Stepwise changes to a nanobody against a DUF1653 domain-containing protein

The target is a DUF1653 domain-containing protein from the Terrabacteria group, and the binder is a nanobody.

Target sequence, numbered sequentially from the first residue shown: MREIEENKTYRHFKGNVYKVLFIGNDSEKTDENGNPVKVVIYKSNHDGKIWVRPYDNFISKVDKEKYPSAEQEYRFEMVD

Starting nanobody, numbered the same way along its own chain: QVQLVESGGGLVRPGGSLRLSCAASGSTFSNYYFGWYRQAPGKQRELVARIDTRGSTYYADSVKGRFTISRDNAKNAVYLQMNSLKPEDTAVYYCNADDKYDTGVDYWGQGTQVTVSS

Predicted starting complex, target first:
């Protein structure tokens, strides 16, 4: 199981580079066990914009049928 | 939101050419990956070509050397030049967009029919 580290830099498979700021909880969404959905809060190194996405999506693999030229196995990969 | 409108489909004989256009509106065009997909009757929709935000391209093996995807950021348009058309290219062709930030939302056009027939 991959673990995401706060304050580390990750490359998205589409080329942008981000810094993970926080791992948090979605206050309005729960998983099948009733726990808050975990989220990753991350910042674009290019323009400083702050994003959020579900943790399970952040650690997931690239859809190679949609993106057959993608070189990364995972949607985000640590680069530092 | 992005709206996509395809045009340029039609009836053409084998060996002919068509140029499909996809007009995009409603958001910053340069932030999107674009693709052309096609679906023939009774078949699953398949990827034909994609172009990223920097102009790098991908083509399915079945169309390599015959089709060219391009984008014009000044006109907010994506094109598919289809040469040496074959009957097996007959399908509805769809324009697709998804943004470079991978927000998980795809946009699709209504489709344009291409028929290659004697």
């Amino acid at each position: 199981m991959r673990e995401i580290e706060e304050n580390k830099t990750y490359r998205h498979f589409k080329g942008n580079v981000y810094k993970v700021l926080f791992i948090g909880n979605d206050s309005e969404k729960t998983d099948e066990n009733g726990n808050p959905v975990k989220v990753v809060i991350y910042k674009s190194n290019h323009d400083g914009k702050i994003w959020v996405r579900p943790y399970d999506n952040f650690i997931s693999k690239v859809d190679k049928e949609k993106y057959p030229s993608a070189e990364q196995e995972y949607r985000f990969e640590m680069v530092d | 939101q992005v709206q996509l409108v395809e045009s340029g489909g039609g009836l053409v004989r084998p060996g002919g050419s068509l140029r499909l256009s996809c007009a995009a509106s409603g958001s910053t065009f340069s932030n999107y990956y674009f693709g052309w997909y096609r679906q023939a009757p009774g078949k699953q929709r398949e990827l034909v070509a994609r172009i990223d935000t920097r102009g790098s391209t991908y083509y399915a093996d079945s169309v390599k050397g015959r089709f060219t995807i391009s984008r014009d950021n000044a006109k907010n348009a994506v094109y598919l030049q289809m040469n040496s058309l074959k009957p097996e290219d007959t399908a509805v062709y769809y324009c697709n967009a998804d943004d470079k930030y991978d927000t998980g939302v795809d946009y699709w056009g209504q489709g344009t029919q291409v028929t290659v027939s004697s």

Every structure here is modelled and every statement about binding comes from computed interface scores; none of it has been measured at the bench.

The first step makes two changes together, Y33S and Y58S, and the pair may render the binder less potent at binding the target than the template, which at this point is the starting design; that is the prediction, and the template stays. Tyr33 sits in CDR1 and lies against the target's Lys14, while Tyr58, in CDR2, rests on the target's Pro68. With serine at both positions, the model no longer places either side chain with any certainty. A likely reason is size: serine is too small to replace the surface that a tyrosine ring offers. The two changes arrive together, so the loss cannot be divided between them.

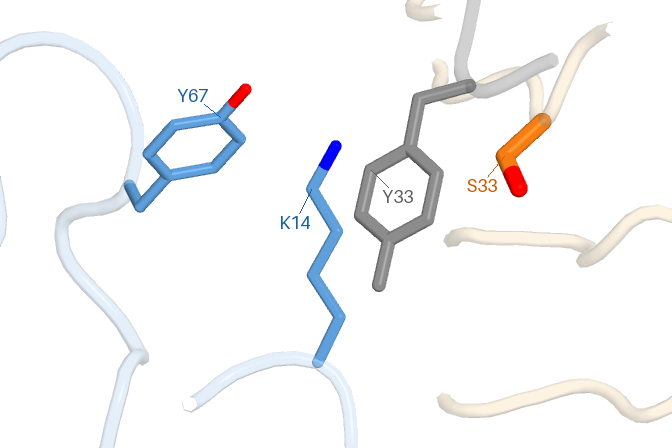
Close-up of Y33S beside the target's Lys14 and Tyr67, with the old side chain in gray, the new one in orange and the target's residues in blue. Only one of the repeated predictions is pictured each time, with dashes for its possible hydrogen bonds; the text counts only contacts that most of the models share.

The next step is D102W, and scoring it suggests poorer binding to the target, so the template is unchanged. Asp102, in CDR3, is the busiest residue of the starting interface. It hydrogen-bonds to the target's His12 and lies against it, forms salt bridges with the target's Arg53 and Arg75, and makes a hydrogen bond to Arg53 through its own backbone. For Trp102 no reliable placement emerges. The probable cause is charge: tryptophan is large and aromatic, but it has no negative charge to offer two arginines.

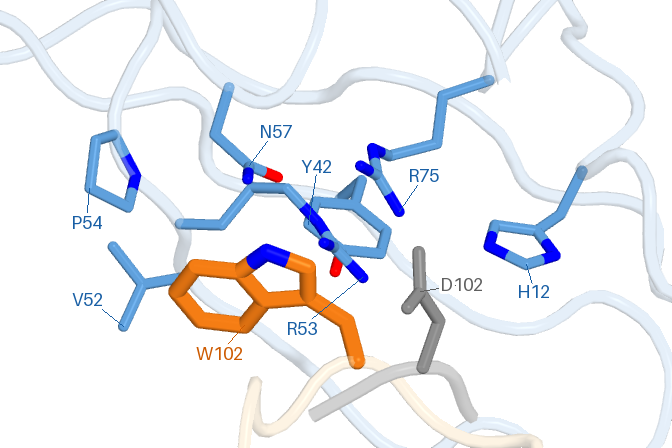
Close-up of D102W, laid onto the earlier design's pose, with target residues including His12, Arg53 and Arg75.

D102R follows at the same position, and its predicted affinity for the target is lower than that of the template, which is kept. The contacts at stake are the same ones, to His12, Arg53 and Arg75 of the target, and again the new side chain has no dependable position in the model. Here the charge is reversed rather than removed. An arginine facing two target arginines would be expected to meet repulsion where the aspartate met attraction.

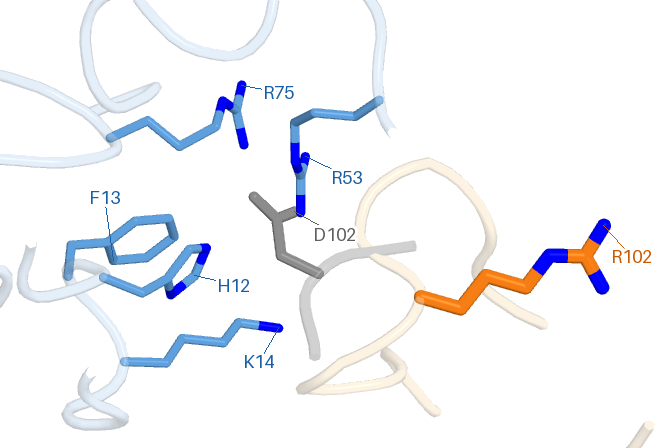
Close-up of D102R, laid onto the earlier design's pose, with the target's His12, Phe13, Lys14, Arg53 and Arg75.

The next change is Y101T, one residue earlier in CDR3. In this variant, recognition of the target is predicted to be poorer, and the template carries on as it was. Tyr101 hydrogen-bonds to the target's Asp47 and lies against the target's Trp51, so it combines a polar contact with an aromatic one. The model gives Thr101 no clear position. Threonine keeps a hydroxyl group but has no ring, and the loss of aromatic surface beside Trp51 probably counts against it.

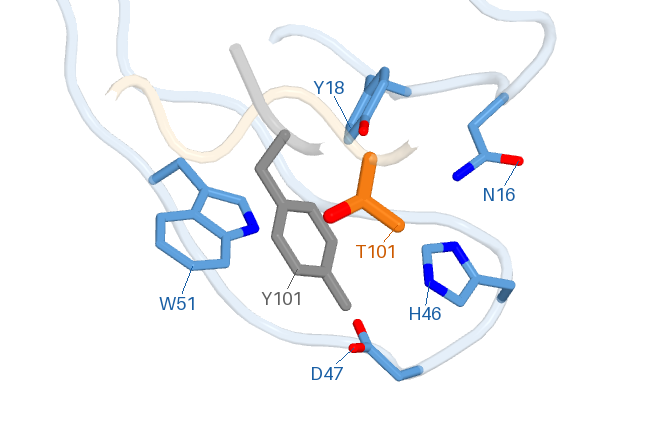
Close-up of Y101T near target residues Asn16, Tyr18, His46, Asp47 and Trp51.

R50S, in CDR2, may render the binder about as potent as the template at binding the target, according to the prediction, and it is not carried forward. Arg50 lies against the target's Tyr67 in the starting design, whereas Ser50 makes no lasting contact with the target at all. Losing a contact at almost no predicted cost suggests that this arginine contributes little in this version of the interface.

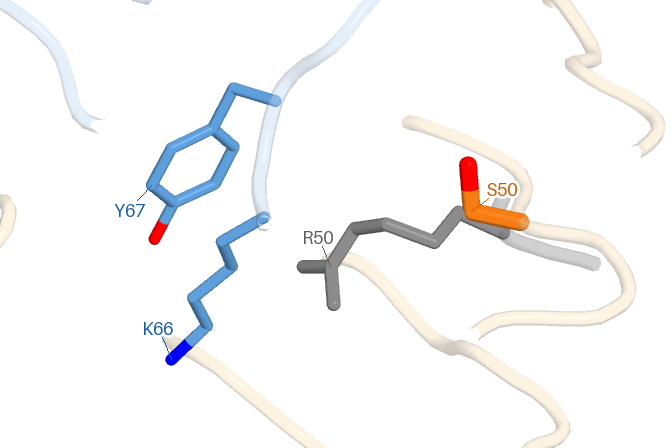
Close-up of R50S beside the target's Lys66 and Tyr67.

The next step returns to CDR1 with Y33W, and scoring it suggests better binding to the target; this variant becomes the new template. Tyr33 touched only Lys14 of the target. Trp33 keeps that contact and reaches the target's Tyr67 as well, while the binder's Asp98 gains a salt bridge with the target's Lys66. The simplest inference is that the larger aromatic side chain covers more of the target here, with one ring system against another at Tyr67.

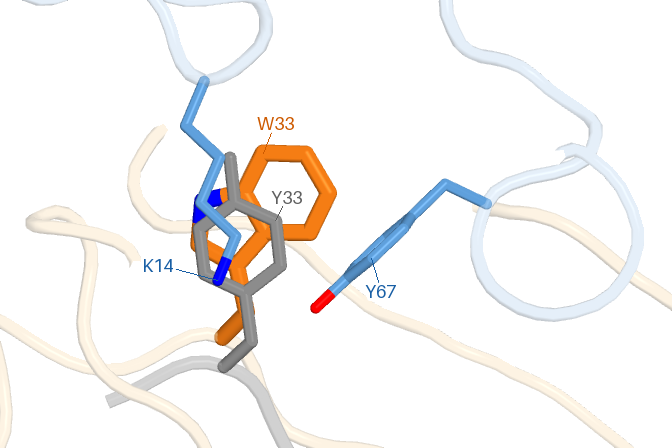
Close-up of Y33W with the target's Lys14 and Tyr67.

Y101I is made on the new template, and its predicted affinity for the target is lower, so the change is dropped. In this template Tyr101 has its hydrogen bond to the target's Asp47, its contact with Trp51 and a backbone hydrogen bond to Arg53. Ile101 keeps only the contact with Trp51, although the binder's Asp98 now also lies against the target's Tyr67. Isoleucine is greasy enough for the tryptophan but has no polar group for Asp47, which probably explains the loss.

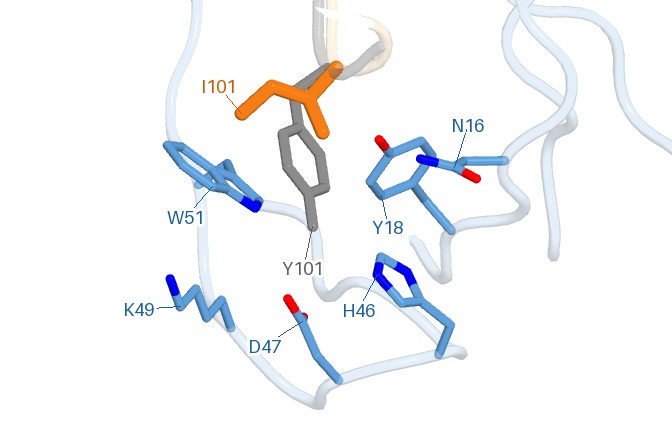
Close-up of Y101I with target residues including Tyr18, Asp47, Lys49 and Trp51.

The next change is Y58Q, in CDR2. In this variant, recognition of the target is predicted to be far poorer, and the template stands. Tyr58 lies against Pro68 and Ser69 in a loop of the target, and Gln58 cannot be placed there with confidence. Glutamine is polar and has no ring, so it is probably a poor substitute for an aromatic side chain resting on a proline. The earlier step with Y58S points the same way, though it also altered position 33.

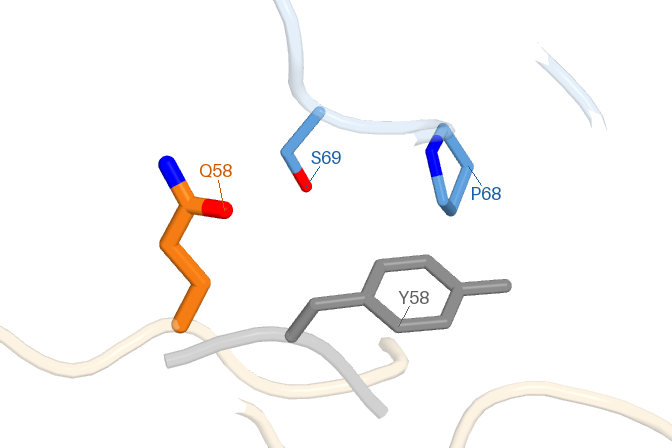
Close-up of Y58Q beside the target's Pro68 and Ser69.

Y101H and D102Y come together in the following step, and the pair may render the binder much less potent than the template at binding the target, again as a prediction; neither is kept. The first change affects the contacts to Asp47, Trp51 and Arg53 of the target, the second those to His12, Arg53 and Arg75. The model is unsure where either new side chain goes. The loss of negative charge at position 102 is a likely contributor, in line with D102W and D102R, but the share due to Y101H cannot be separated.

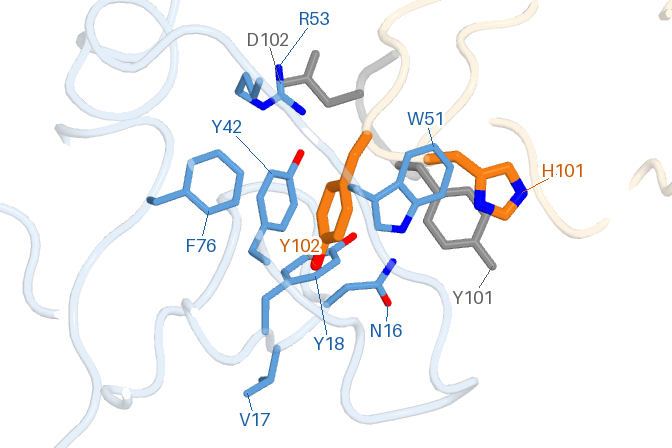
Close-up of Y101H and D102Y, laid onto the earlier design's pose, with target residues including Tyr18, Trp51 and Arg53.

V105I, near the end of CDR3, is next, and scoring it suggests essentially unchanged binding to the target, so the template remains in place. Val105 has no lasting contact with the target, and neither does Ile105. The change adds a little greasy bulk to a side chain that does not take part in the interface, which fits the flat result.

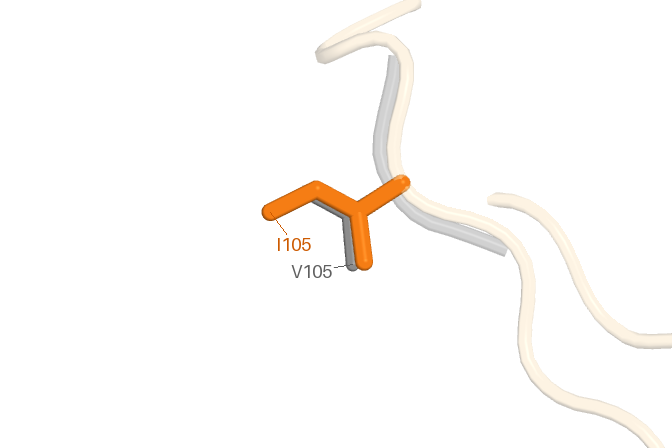
Close-up of V105I, where no target residue is close enough to be drawn.

Y101N brings position 101 back, with a predicted affinity similar to the template's; it is not carried forward. Asn101 gives up the hydrogen bond to the target's Asp47 and the backbone one to Arg53, but it gains a hydrogen bond to the target's Tyr18 and still lies against Trp51. The salt bridge between the binder's Asp98 and the target's Lys66 also disappears. Asparagine probably holds level because it is polar enough to find a new partner while keeping the tryptophan contact, something isoleucine could not do.

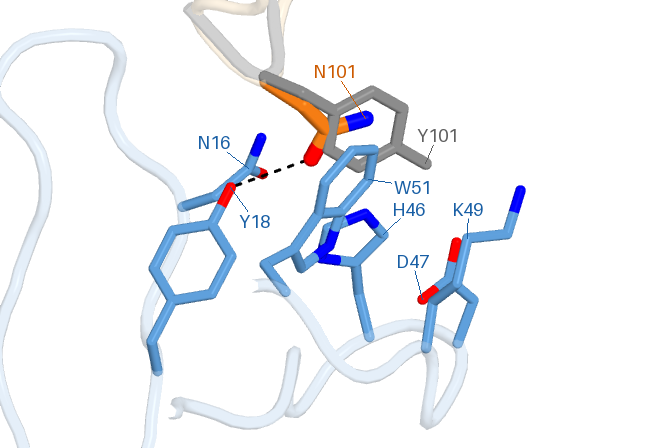
Close-up of Y101N with target residues including Tyr18, His46, Asp47 and Trp51.

The next change is D99Y, in the middle of the acidic stretch of CDR3. In this variant, recognition of the target is predicted to be poorer, and the template is retained. Residue 99 bonds to the target's Lys14 through its backbone, and that bond survives. Tyr99 even adds a contact with Trp51, and neighbouring residues pick up contacts with Asn16 and Lys14. Against this, Tyr101 loses its hydrogen bond to Asp47, Asp98 its salt bridge with Lys66, and Tyr58 its contact with Ser69. The new aromatic contact probably does not repay the polar ones lost around it.

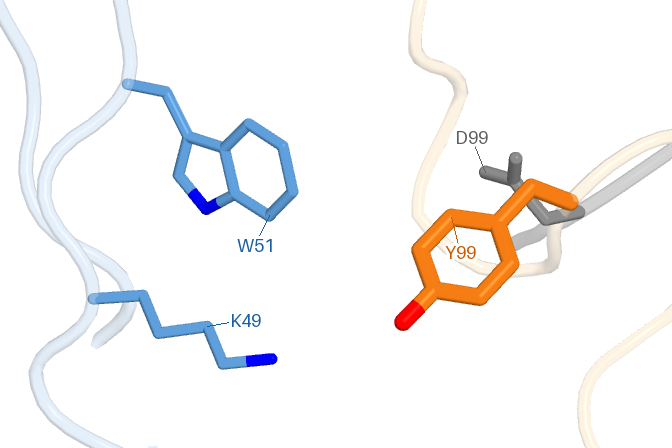
Close-up of D99Y with the target's Lys49 and Trp51.

K100I and V105I are made together, and the pair may render the binder much more potent than the template at binding the target, in the model's estimate; the double variant becomes the new template. Residue 100, in CDR3, makes only light contact with the target, near His12, Lys14 and Asn16, both before and after the change. Asp98 gains a contact with Tyr67 and Asp102 one with Arg53, although the salt bridge from Asp98 to Lys66 is lost. Since V105I alone made no real difference on the same template, K100I probably accounts for most of the gain, unless the two act jointly. One plausible reason is that it removes a positive charge close to the target's Lys14, but the contacts do not fully explain so large an effect.

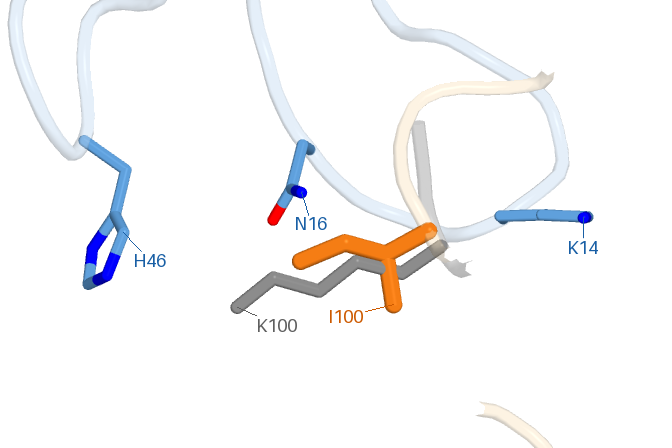
Close-up of K100I near the target's Lys14, Asn16 and His46.

The next step pairs W33Y, which restores the original residue in CDR1, with I100Y in CDR3. Scoring the pair suggests far poorer binding to the target, and the template holds. Trp33 had been lying against the target's Lys14 and Tyr67, and Ile100 had been making its light contacts nearby. Neither new tyrosine settles into a position the model can vouch for. Giving up the broader tryptophan surface probably contributes, but the effect of I100Y on its own remains unknown.

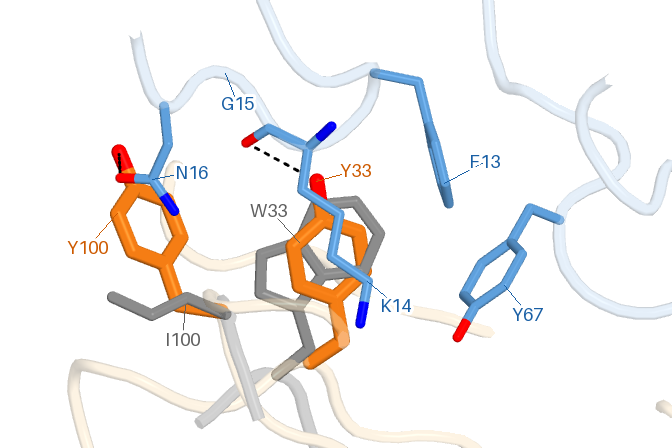
Close-up of W33Y and I100Y with target residues including Phe13, Lys14, Asn16 and Tyr67.

R50F and D98I form the following pair, and their predicted affinity for the target is far lower than the template's, so both are dropped. In this template Arg50 uses its side chain to hydrogen-bond to the backbone of the target's Lys66 and lies against Tyr67. Asp98 has a salt bridge with Lys14 as well as a hydrogen bond and a packing contact with Tyr67. The model offers no firm placement for Phe50 or Ile98. Isoleucine has no charge to pair with Lys14, which is a likely part of the loss, though R50F may share in it.

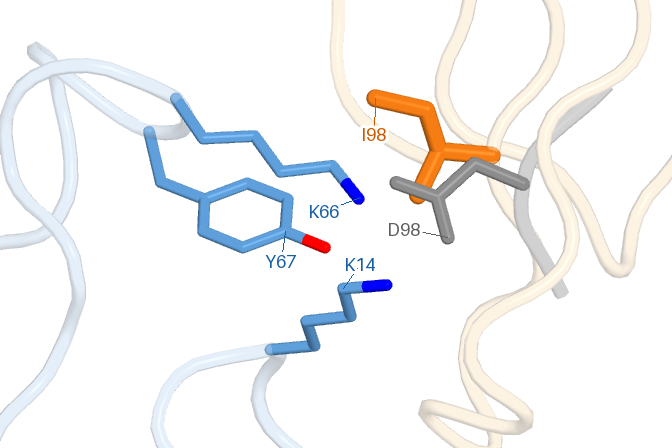
Close-up of D98I with the target's Lys14, Lys66 and Tyr67.

D98Y then changes position 98 alone. In this variant, recognition of the target is predicted to be far poorer, and the template is kept. Tyr98 hydrogen-bonds to the backbone of Lys14 and lies against that residue, but the salt bridge is gone and the whole binder shifts on the target. Trp33 loses both of its contacts and Arg50 its hydrogen bond, while new contacts from Ile100 to Asn16 and from Asp106 to Lys14 do not make up the difference. The likeliest root is the missing negative charge opposite Lys14.

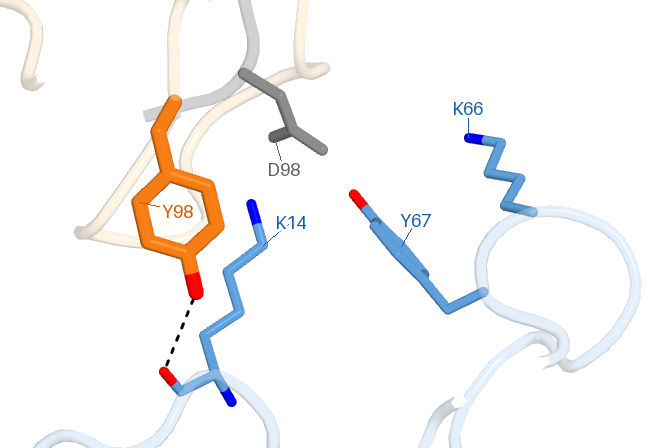
Close-up of D98Y with the target's Lys14, Lys66 and Tyr67.

Y101S may render the binder less potent than the template at binding the target, by prediction, and it goes no further. Ser101 still touches Trp51, but the hydrogen bond to Asp47 and the backbone bond to Arg53 are both lost, and Asp102 no longer lies against Arg53. Serine is polar, as asparagine is, yet in the model it finds no replacement hydrogen bond, and its small side chain probably covers less of the tryptophan than tyrosine does.

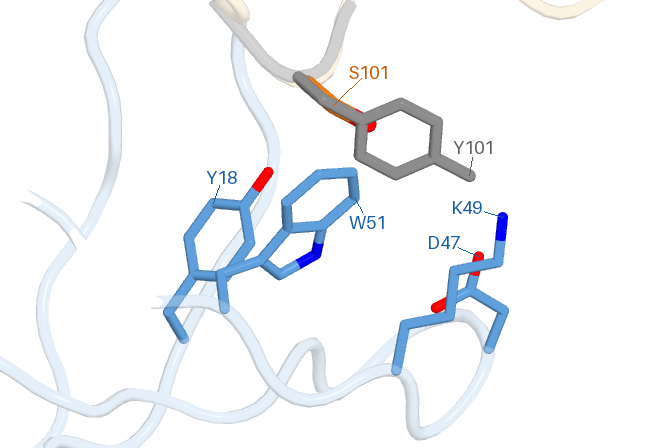
Close-up of Y101S with the target's Tyr18, Asp47, Lys49 and Trp51.

D99Y returns, now joined by D106A, and scoring the pair suggests far poorer binding to the target; the template is unchanged. Tyr99 keeps the backbone hydrogen bond to Lys14. Ala106 has no lasting contact, whereas Asp106 had formed a salt bridge with the target's Lys66, and Asp102 also loses its contact with Arg53. Alanine cannot pair with a lysine, so the lost charge probably matters. D99Y was already unfavorable by itself on an earlier template, however, and D106A is never seen alone.

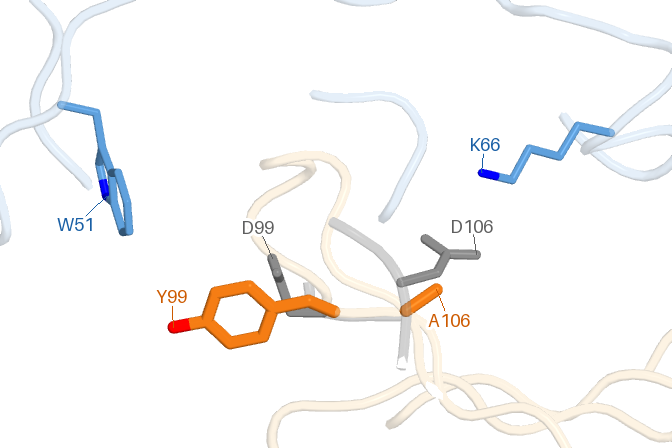
Close-up of D99Y and D106A with the target's Trp51 and Lys66.

The best design overall is therefore the one that combines Y33W, K100I and V105I. It is predicted to bind far better than the starting nanobody, with moderate confidence in the modelled interface.

Final nanobody sequence: QVQLVESGGGLVRPGGSLRLSCAASGSTFSNYWFGWYRQAPGKQRELVARIDTRGSTYYADSVKGRFTISRDNAKNAVYLQMNSLKPEDTAVYYCNADDIYDTGIDYWGQGTQVTVSS

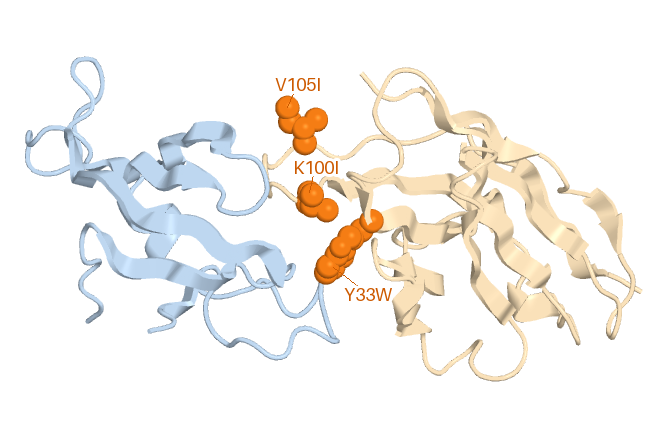
The whole final complex, with the target in pale blue, the binder in pale orange and the side chains that differ from the start shown as orange spheres.

Taken together, the predictions favor a binder that answers a largely basic surface with acids and covers its exposed rings and proline with aromatic side chains. Position 102 needs an aspartate for the target's Arg53, Arg75 and His12; tryptophan and arginine both fare worse there, as does tyrosine when paired with Y101H. Position 98 also calls for an aspartate, facing Lys14 and Tyr67, and replacing it with tyrosine is very costly. An aspartate is favored at 99 as well, even though its direct contact runs through the backbone. Asp106 probably helps by pairing with Lys66, but that rests on a combined change.

Position 33 favors a broad aromatic side chain, with tryptophan ahead of tyrosine, against Lys14 and Tyr67. Position 58 wants its tyrosine against Pro68, and glutamine is a poor replacement. Position 101 needs a side chain that can both lie against Trp51 and hydrogen-bond nearby: tyrosine does this, asparagine comes out level, and threonine, isoleucine and serine fall short. At position 100, isoleucine looks much better than lysine, with a small reservation because V105I came with it.

Positions 50 and 105 appear more tolerant, since R50S and V105I each changed little when made alone, although R50S was tested only in the starting design. What to avoid, on these predictions, is removing or reversing the acids that face the target's lysines and arginines, shrinking the aromatic side chains at 33 and 58, and placing a positive charge near Lys14.